The binder covered a largely helical surface of a Roadblock/LAMTOR2 domain-containing protein, where a patch of leucine and valine side chains lay beside a pair of acidic residues. The binder was a 77-residue miniprotein that met this surface mainly through its second and third helices. All structures and changes in binding described here were computed, and none was confirmed by measurement.

The target sequence was: MPRGRKRRVKTMNVKKLTNATKILKEDLGEALIATDIWATQDGQSIVGINTQPQACALFNRITNYLAEALKASGFPELGRYYFIDLAENHMVVIIPLGTYQWGILLDTTKMQLGLLLNVVLPNALTAFTEAAAE

The starting binder sequence was: MSAEELKKKLLKKYNKKLDKVFEKHPKKGGKEKFKEALEGVLDYAARQPTNPEEFEEEAEEEFEQFIKIVRRYLKRQ

Modelled complex:
Amino acid sequence: MPRGRKRRVKTMNVKKLTNATKILKEDLGEALIATDIWATQDGQSIVGINTQPQACALFNRITNYLAEALKASGFPELGRYYFIDLAENHMVVIIPLGTYQWGILLDTTKMQLGLLLNVVLPNALTAFTEAAAE
Amino acid sequence: MSAEELKKKLLKKYNKKLDKVFEKHPKKGGKEKFKEALEGVLDYAARQPTNPEEFEEEAEEEFEQFIKIVRRYLKRQ
């Protein structure tokens, strides 16, 4: 048996995560300003398009703070995603999935919210969940 | 006609097109999830305070983008 054999799961996860961001870009087109998938432990980007390292660290902390505050207050836990409406027609969507988080920065003038909520985000969540489980 | 009646008419039309697109890929799953997604798109559009003509135009634009997403999904391995 070869020594130090690596489990294929880690390599497959990176490829699946990369493919998921590629599909997201295809489906959002010009509405996608930036996206990153990062590790929850340290906020470090694993894959992305127009990667924003400082935003990854920021929103990783915000997600963790939100999760802790909800739990401490006895509120329901974070669901599938949360949204932050920002100035200048920007919006951030965060998909927190345990050991990974997926952040998406959007130009709201170039995106229909119905397609985002009913098609793009559900498809992204499915792809993310599948990639993260491997 | 009312927004709700128009929504039902459009959904029937669009589901027929979605069925035909999936027929070209008989081994590919996911049609039921896309049908649910399409209904959600039209439900969301129908909630806007618009006249029937504006609703139909918006729905058609959204369906054009929706079906592009479906076609890309079907072509992926």

In the starting model, the binder's Tyr44, Gln65, Phe66 and Ile69 lay against the nonpolar patch, which included the target's Leu113, Leu115 and Val119. Binder residues Arg72 and Arg76 paired with the acidic Asp27 and Glu26, respectively. Each variant was made from the best design so far, termed the working design, and compared with it.

The A37V+V41Y+E61F form of the binder was predicted to grip the target far less tightly. Ala37 and Val41, on the second helix, had only grazed the target around Asn118 and Val119, as Glu61 on the third helix had grazed Gln112. The variant could not be placed reliably. Larger side chains may have crowded the interface, although no one mutation could be blamed.

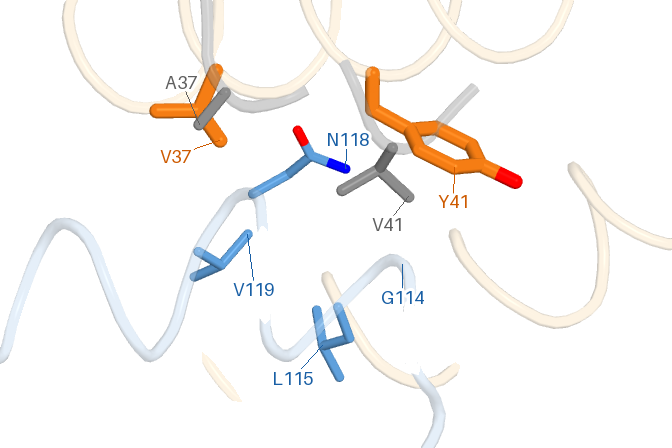
A37V and V41Y near the target's Gly114, Leu115, Asn118 and Val119, with old side chains in gray, new ones in orange and target residues in blue. Throughout, dashed lines are the polar contacts of just the one model drawn; the description keeps to bonds found in a majority of the models.

With G40N+E62R+Q65E, the predicted affinity was lowered. On the binder, Arg62 added a hydrogen bond to Gln112 and Glu65 remained against Leu115, but Asn40 merely rested on Asn118, to which the Gly40 backbone had hydrogen-bonded. That loss, or the new charge beside a leucine, may have outweighed the added bond.

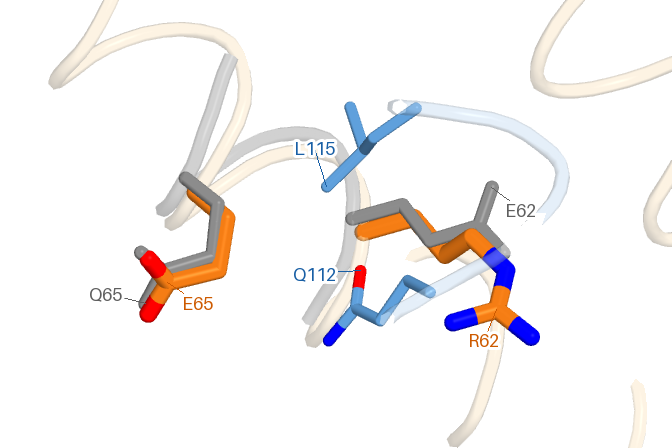
E62R and Q65E with the target's Gln112 and Leu115.

The K33Y+F66L+I69V variant showed greatly reduced binding in the prediction, and no dependable complex emerged. The binder's Lys33 had hydrogen-bonded to Thr126, while Phe66 and Ile69 had covered Val119. Shrinking both nonpolar residues may have left that valine poorly buried, but this effect was not separated from the loss of the lysine.

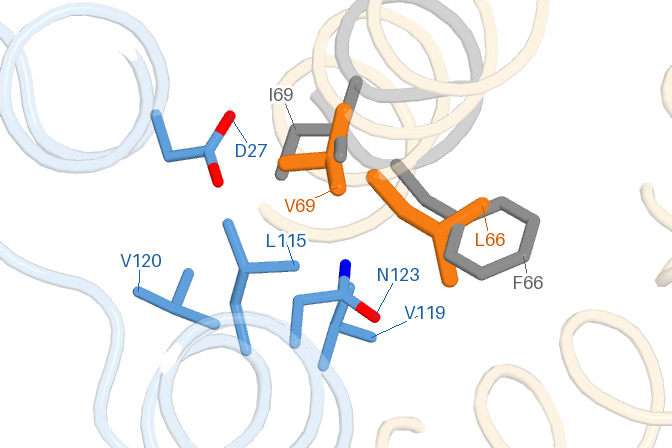
F66L and I69V with the target's Asp27, Leu115, Val119, Val120 and Asn123.

R76M was predicted to hinder binding severely. Arg76, in the loop at the binder's C-terminal end, had leaned on Ile23 and formed a salt bridge with Glu26. The variant's position on the target was uncertain. Methionine is long and flexible but uncharged, which suggested that the salt bridge mattered.

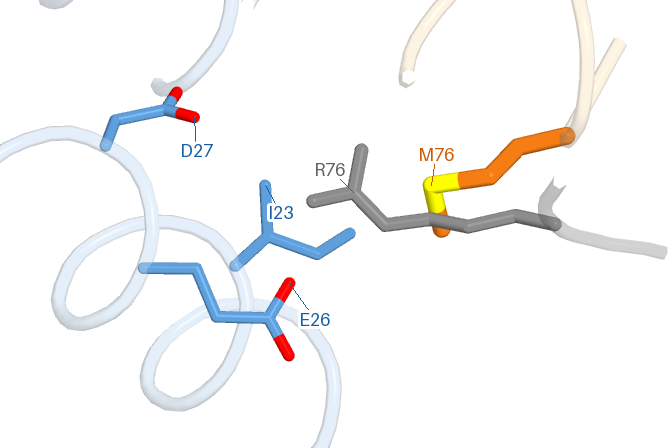
R76M with the target's Ile23, Glu26 and Asp27.

Once A37G was made, binding was expected to be far better, and this variant became the working design. Like the alanine before it, the binder's Gly37 made only glancing contact with Asn118 and Val119. Elsewhere, Gln65 drew away from Leu115, while Phe66 and Ile69 now lay against it. Removing the methyl group may have let the helices settle more closely onto the target, but the contacts alone did not explain so large a gain.

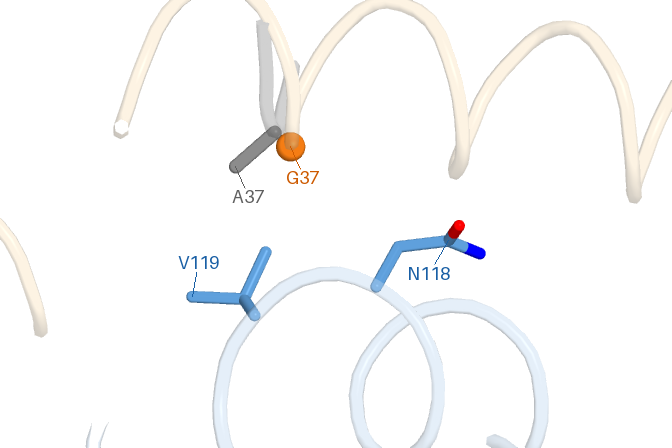
A37G beside the target's Asn118 and Val119.

R76H probably left the binder holding the target much less tightly. The histidine scarcely reached Glu26, and both the salt bridge and the contact with Ile23 disappeared. Being shorter than arginine and mostly neutral, it seemed unable to fill either role.

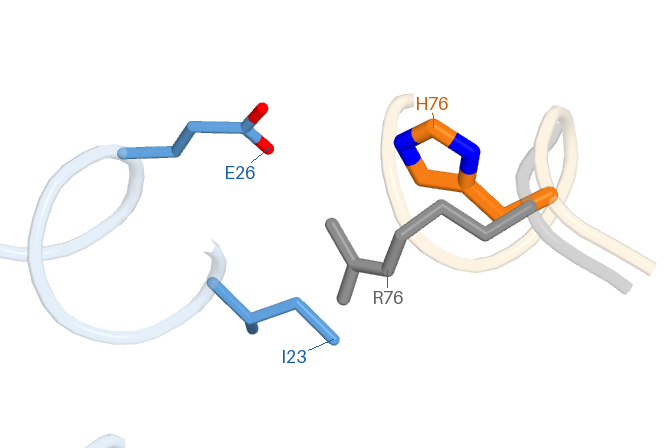
R76H with the target's Ile23 and Glu26.

The F66L form was predicted to grip the target about as tightly, and the working design was retained. The binder's Phe66 had covered Leu115 and Val119. Leucine covered only Val119, while Gln65 returned to Leu115. An aromatic ring thus appeared dispensable at this third-helix position.

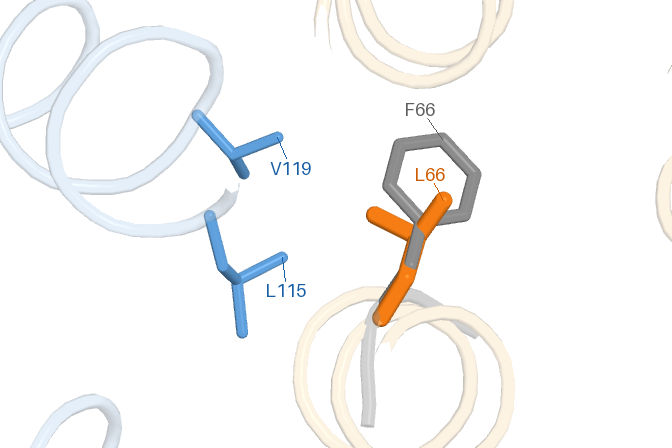
F66L with the target's Leu115 and Val119.

For F66Y+I69F+R72V, the computed affinity was sharply lowered, with no credible binding arrangement. Two residues facing the target's Leu115 and Val119 had been enlarged, and the arginine that paired with Asp27 had been removed. Crowding, the lost charge or both could have been responsible.

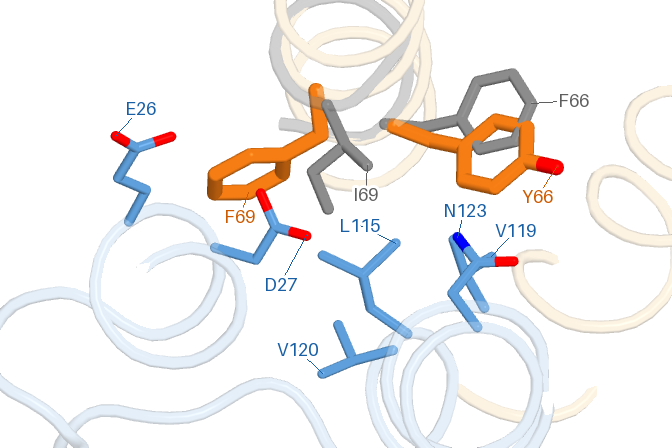
F66Y and I69F, laid onto the earlier design's pose, with the target's Glu26, Asp27, Leu115, Val119, Val120 and Asn123.

The E62T+Q65H+F66L variant showed essentially unchanged predicted binding and was not adopted. The binder's His65 hydrogen-bonded to Gln112 and the Asp27 backbone, and all three new side chains touched Leu115. However, Ile69 lost its hold on Val119, and Arg72 lost its salt bridge with Asp27. These gains and losses plausibly cancelled.

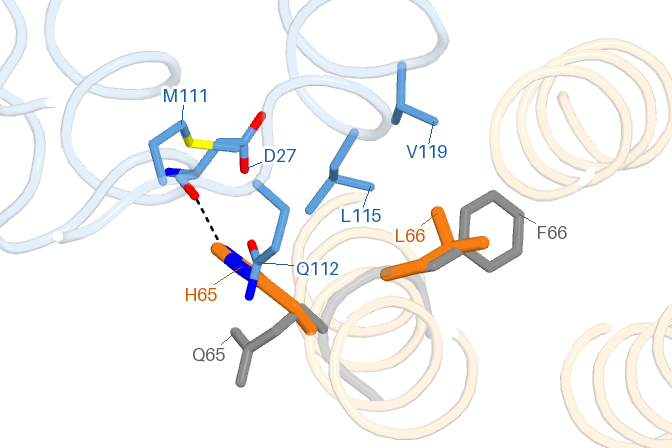
Q65H and F66L with the target's Asp27, Met111, Gln112, Leu115 and Val119.

R72Y strongly hindered binding in the prediction. From the third helix, Arg72 had lain along the target's Glu26, hydrogen-bonded to its backbone and paired with Asp27. The tyrosine variant could not be positioned with confidence, presumably because a rigid, neutral ring could not reproduce this set of interactions.

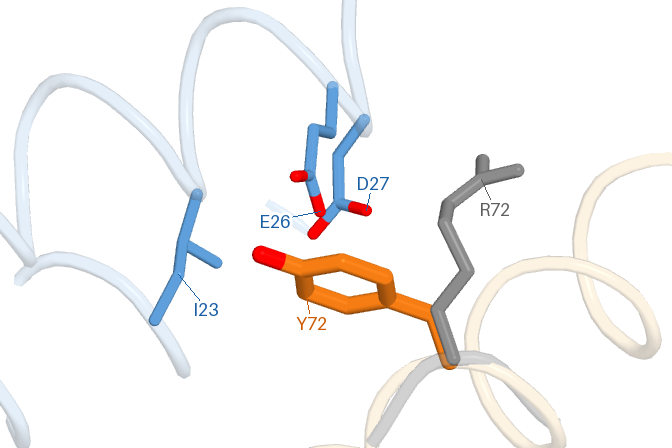
R72Y, laid onto the earlier design's pose, with the target's Ile23, Glu26 and Asp27.

With F34L+Q65D+R76A, binding was likely to be far poorer, and the modelled complex was unreliable. The binder's Phe34 and Gln65 had touched the target only lightly, whereas Arg76 had engaged both Ile23 and Glu26. Given the earlier results at position 76, the alanine might have sufficed to cause the decline, though the other mutations could have contributed.

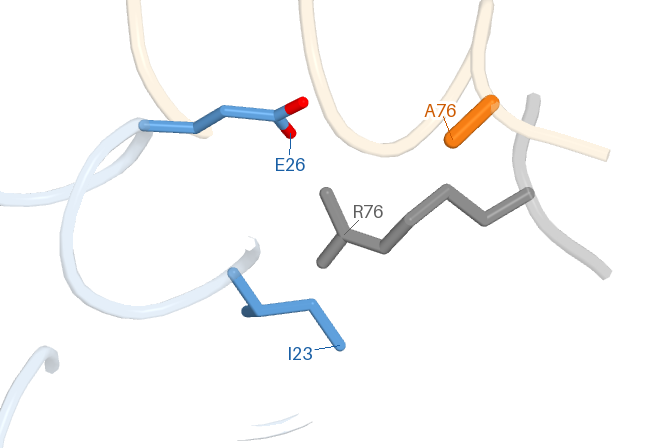
R76A with the target's Ile23 and Glu26.

I69K probably made the binder hold the target far more weakly. Ile69, on the third helix, had nestled against Asp27, Leu115 and Val119, and no convincing placement was found for the lysine variant. Although Asp27 offered a possible partner, burying a charge among the nonpolar side chains may have cost more than any pairing returned.

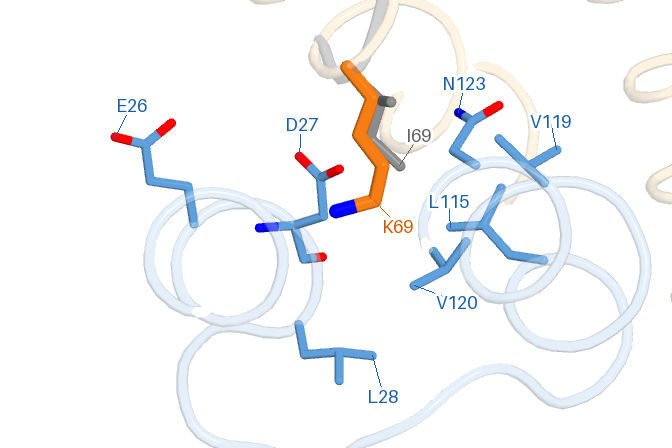
I69K, laid onto the earlier design's pose, with the target's Glu26, Asp27, Leu28, Leu115, Val119, Val120 and Asn123.

The E61N+I69V+R72P form was expected to grip the target much less tightly. Position 61 of the binder remained marginal, but Val69 only brushed the residues that isoleucine had packed against. Pro72 kept none of the arginine's polar bonds to Glu26 and Asp27, and it may also have distorted the helix. The separate costs were not resolved.

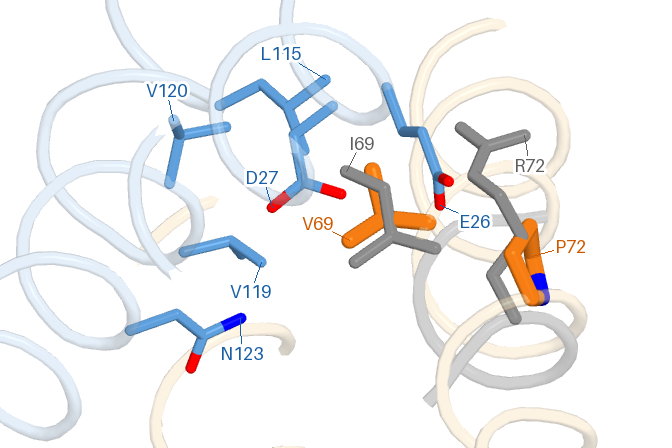
I69V and R72P with the target's Glu26, Asp27, Leu115, Val119, Val120 and Asn123.

With R76I, the predicted affinity fell steeply. Isoleucine hardly touched Glu26 and did not take up the contact with Ile23, and renewed packing of the binder's Gln65 on Leu115 did not compensate. As with methionine, nonpolar character appeared to be no substitute for a long, positively charged side chain.

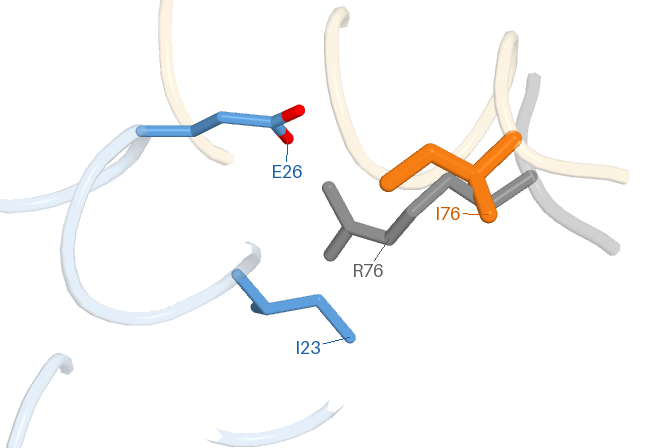
R76I with the target's Ile23 and Glu26.

The G37K+F66R+I69E variant showed much weaker computed binding and had no well-defined position on the target. All three mutations introduced charges where the binder had faced Val119, and one replaced the favorable glycine with a long side chain. A poor match to the nonpolar patch was the likely explanation, perhaps worsened by repulsion between Glu69 and the target's Asp27.

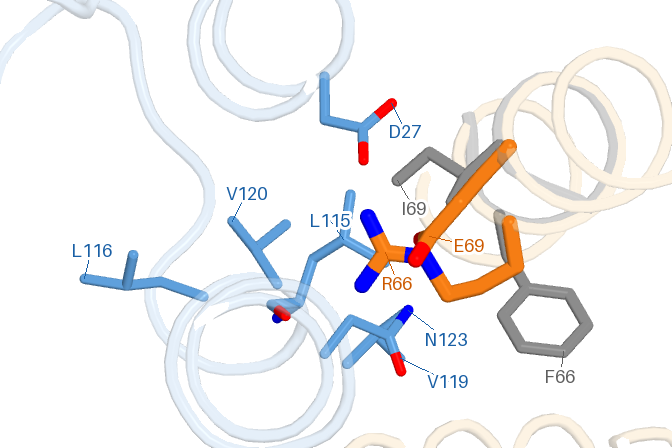
F66R and I69E, laid onto the earlier design's pose, with the target's Asp27, Leu115, Leu116, Val119, Val120 and Asn123.

E62V was predicted to be roughly neutral for binding and was not carried forward. Valine rested against the target's Gln112 as glutamate had, suggesting that this third-helix position did not need a negative charge.

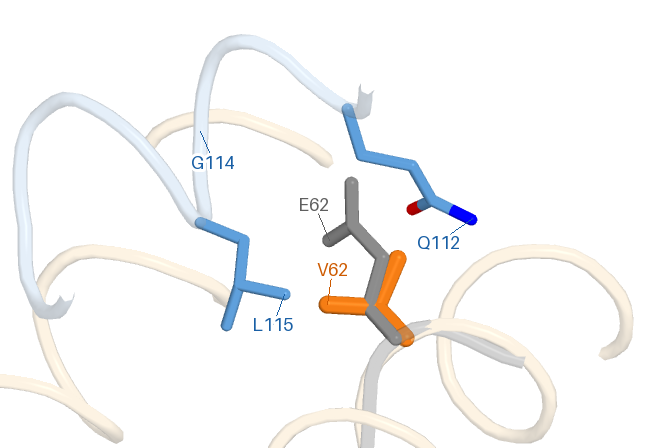
E62V with the target's Gln112, Gly114 and Leu115.

When F34Y+E62T+F66L was made, binding was expected to be better, and the variant became the working design. On the second helix, Phe34 had only skimmed Val119 and Asn123, whereas Tyr34 packed against the former and hydrogen-bonded to the latter. Lys33 also switched its hydrogen bond from Thr126 to Asn123. Thr62 contacted Leu115 instead of Gln112, and Leu66 covered both Leu115 and Val119. Because E62T and F66L had appeared in neutral variants, the tyrosine was a plausible source of the gain, but it was never tested alone.

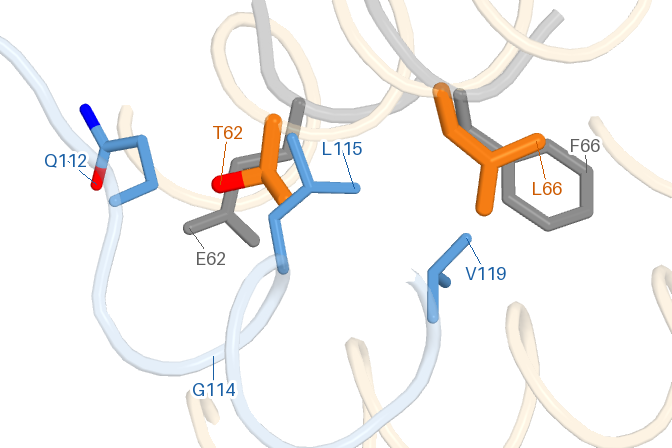
E62T and F66L with the target's Gln112, Gly114, Leu115 and Val119.

The best design overall therefore carried F34Y+A37G+E62T+F66L. Its interface was modelled with confidence, and it was predicted to bind far better than the starting binder.

Its sequence was: MSAEELKKKLLKKYNKKLDKVFEKHPKKGGKEKYKEGLEGVLDYAARQPTNPEEFEEEAEETFEQLIKIVRRYLKRQ

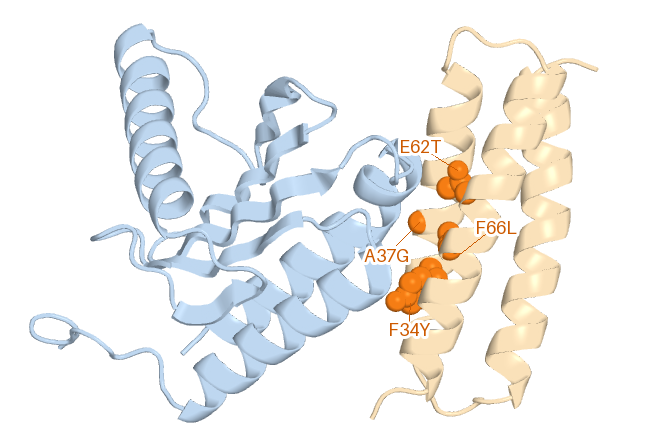
The whole final complex, with the target in pale blue, the binder in pale orange and side chains that differ from the start as orange spheres.

Taken together, the predictions favored a binder that matched both the acidic and the nonpolar parts of this surface. Arg72 and Arg76 supplied long, positive side chains for the target's Asp27 and Glu26, and every variant replacing either fared much worse. Over Leu115 and Val119, the models favored isoleucine at binder position 69 and accepted leucine or phenylalanine at 66. On the second helix, they preferred glycine to alanine at 37, and the best design retained the Gly40 backbone bond to Asn118 and the packing of Tyr44 around Leu113. Tyrosine at 34, which joined Lys33 in bonding to Asn123, appeared useful, while position 62 tolerated glutamate, valine or threonine. The changes to avoid, on these predictions, were removing either arginine, placing charge against the nonpolar patch and adding bulk at position 37.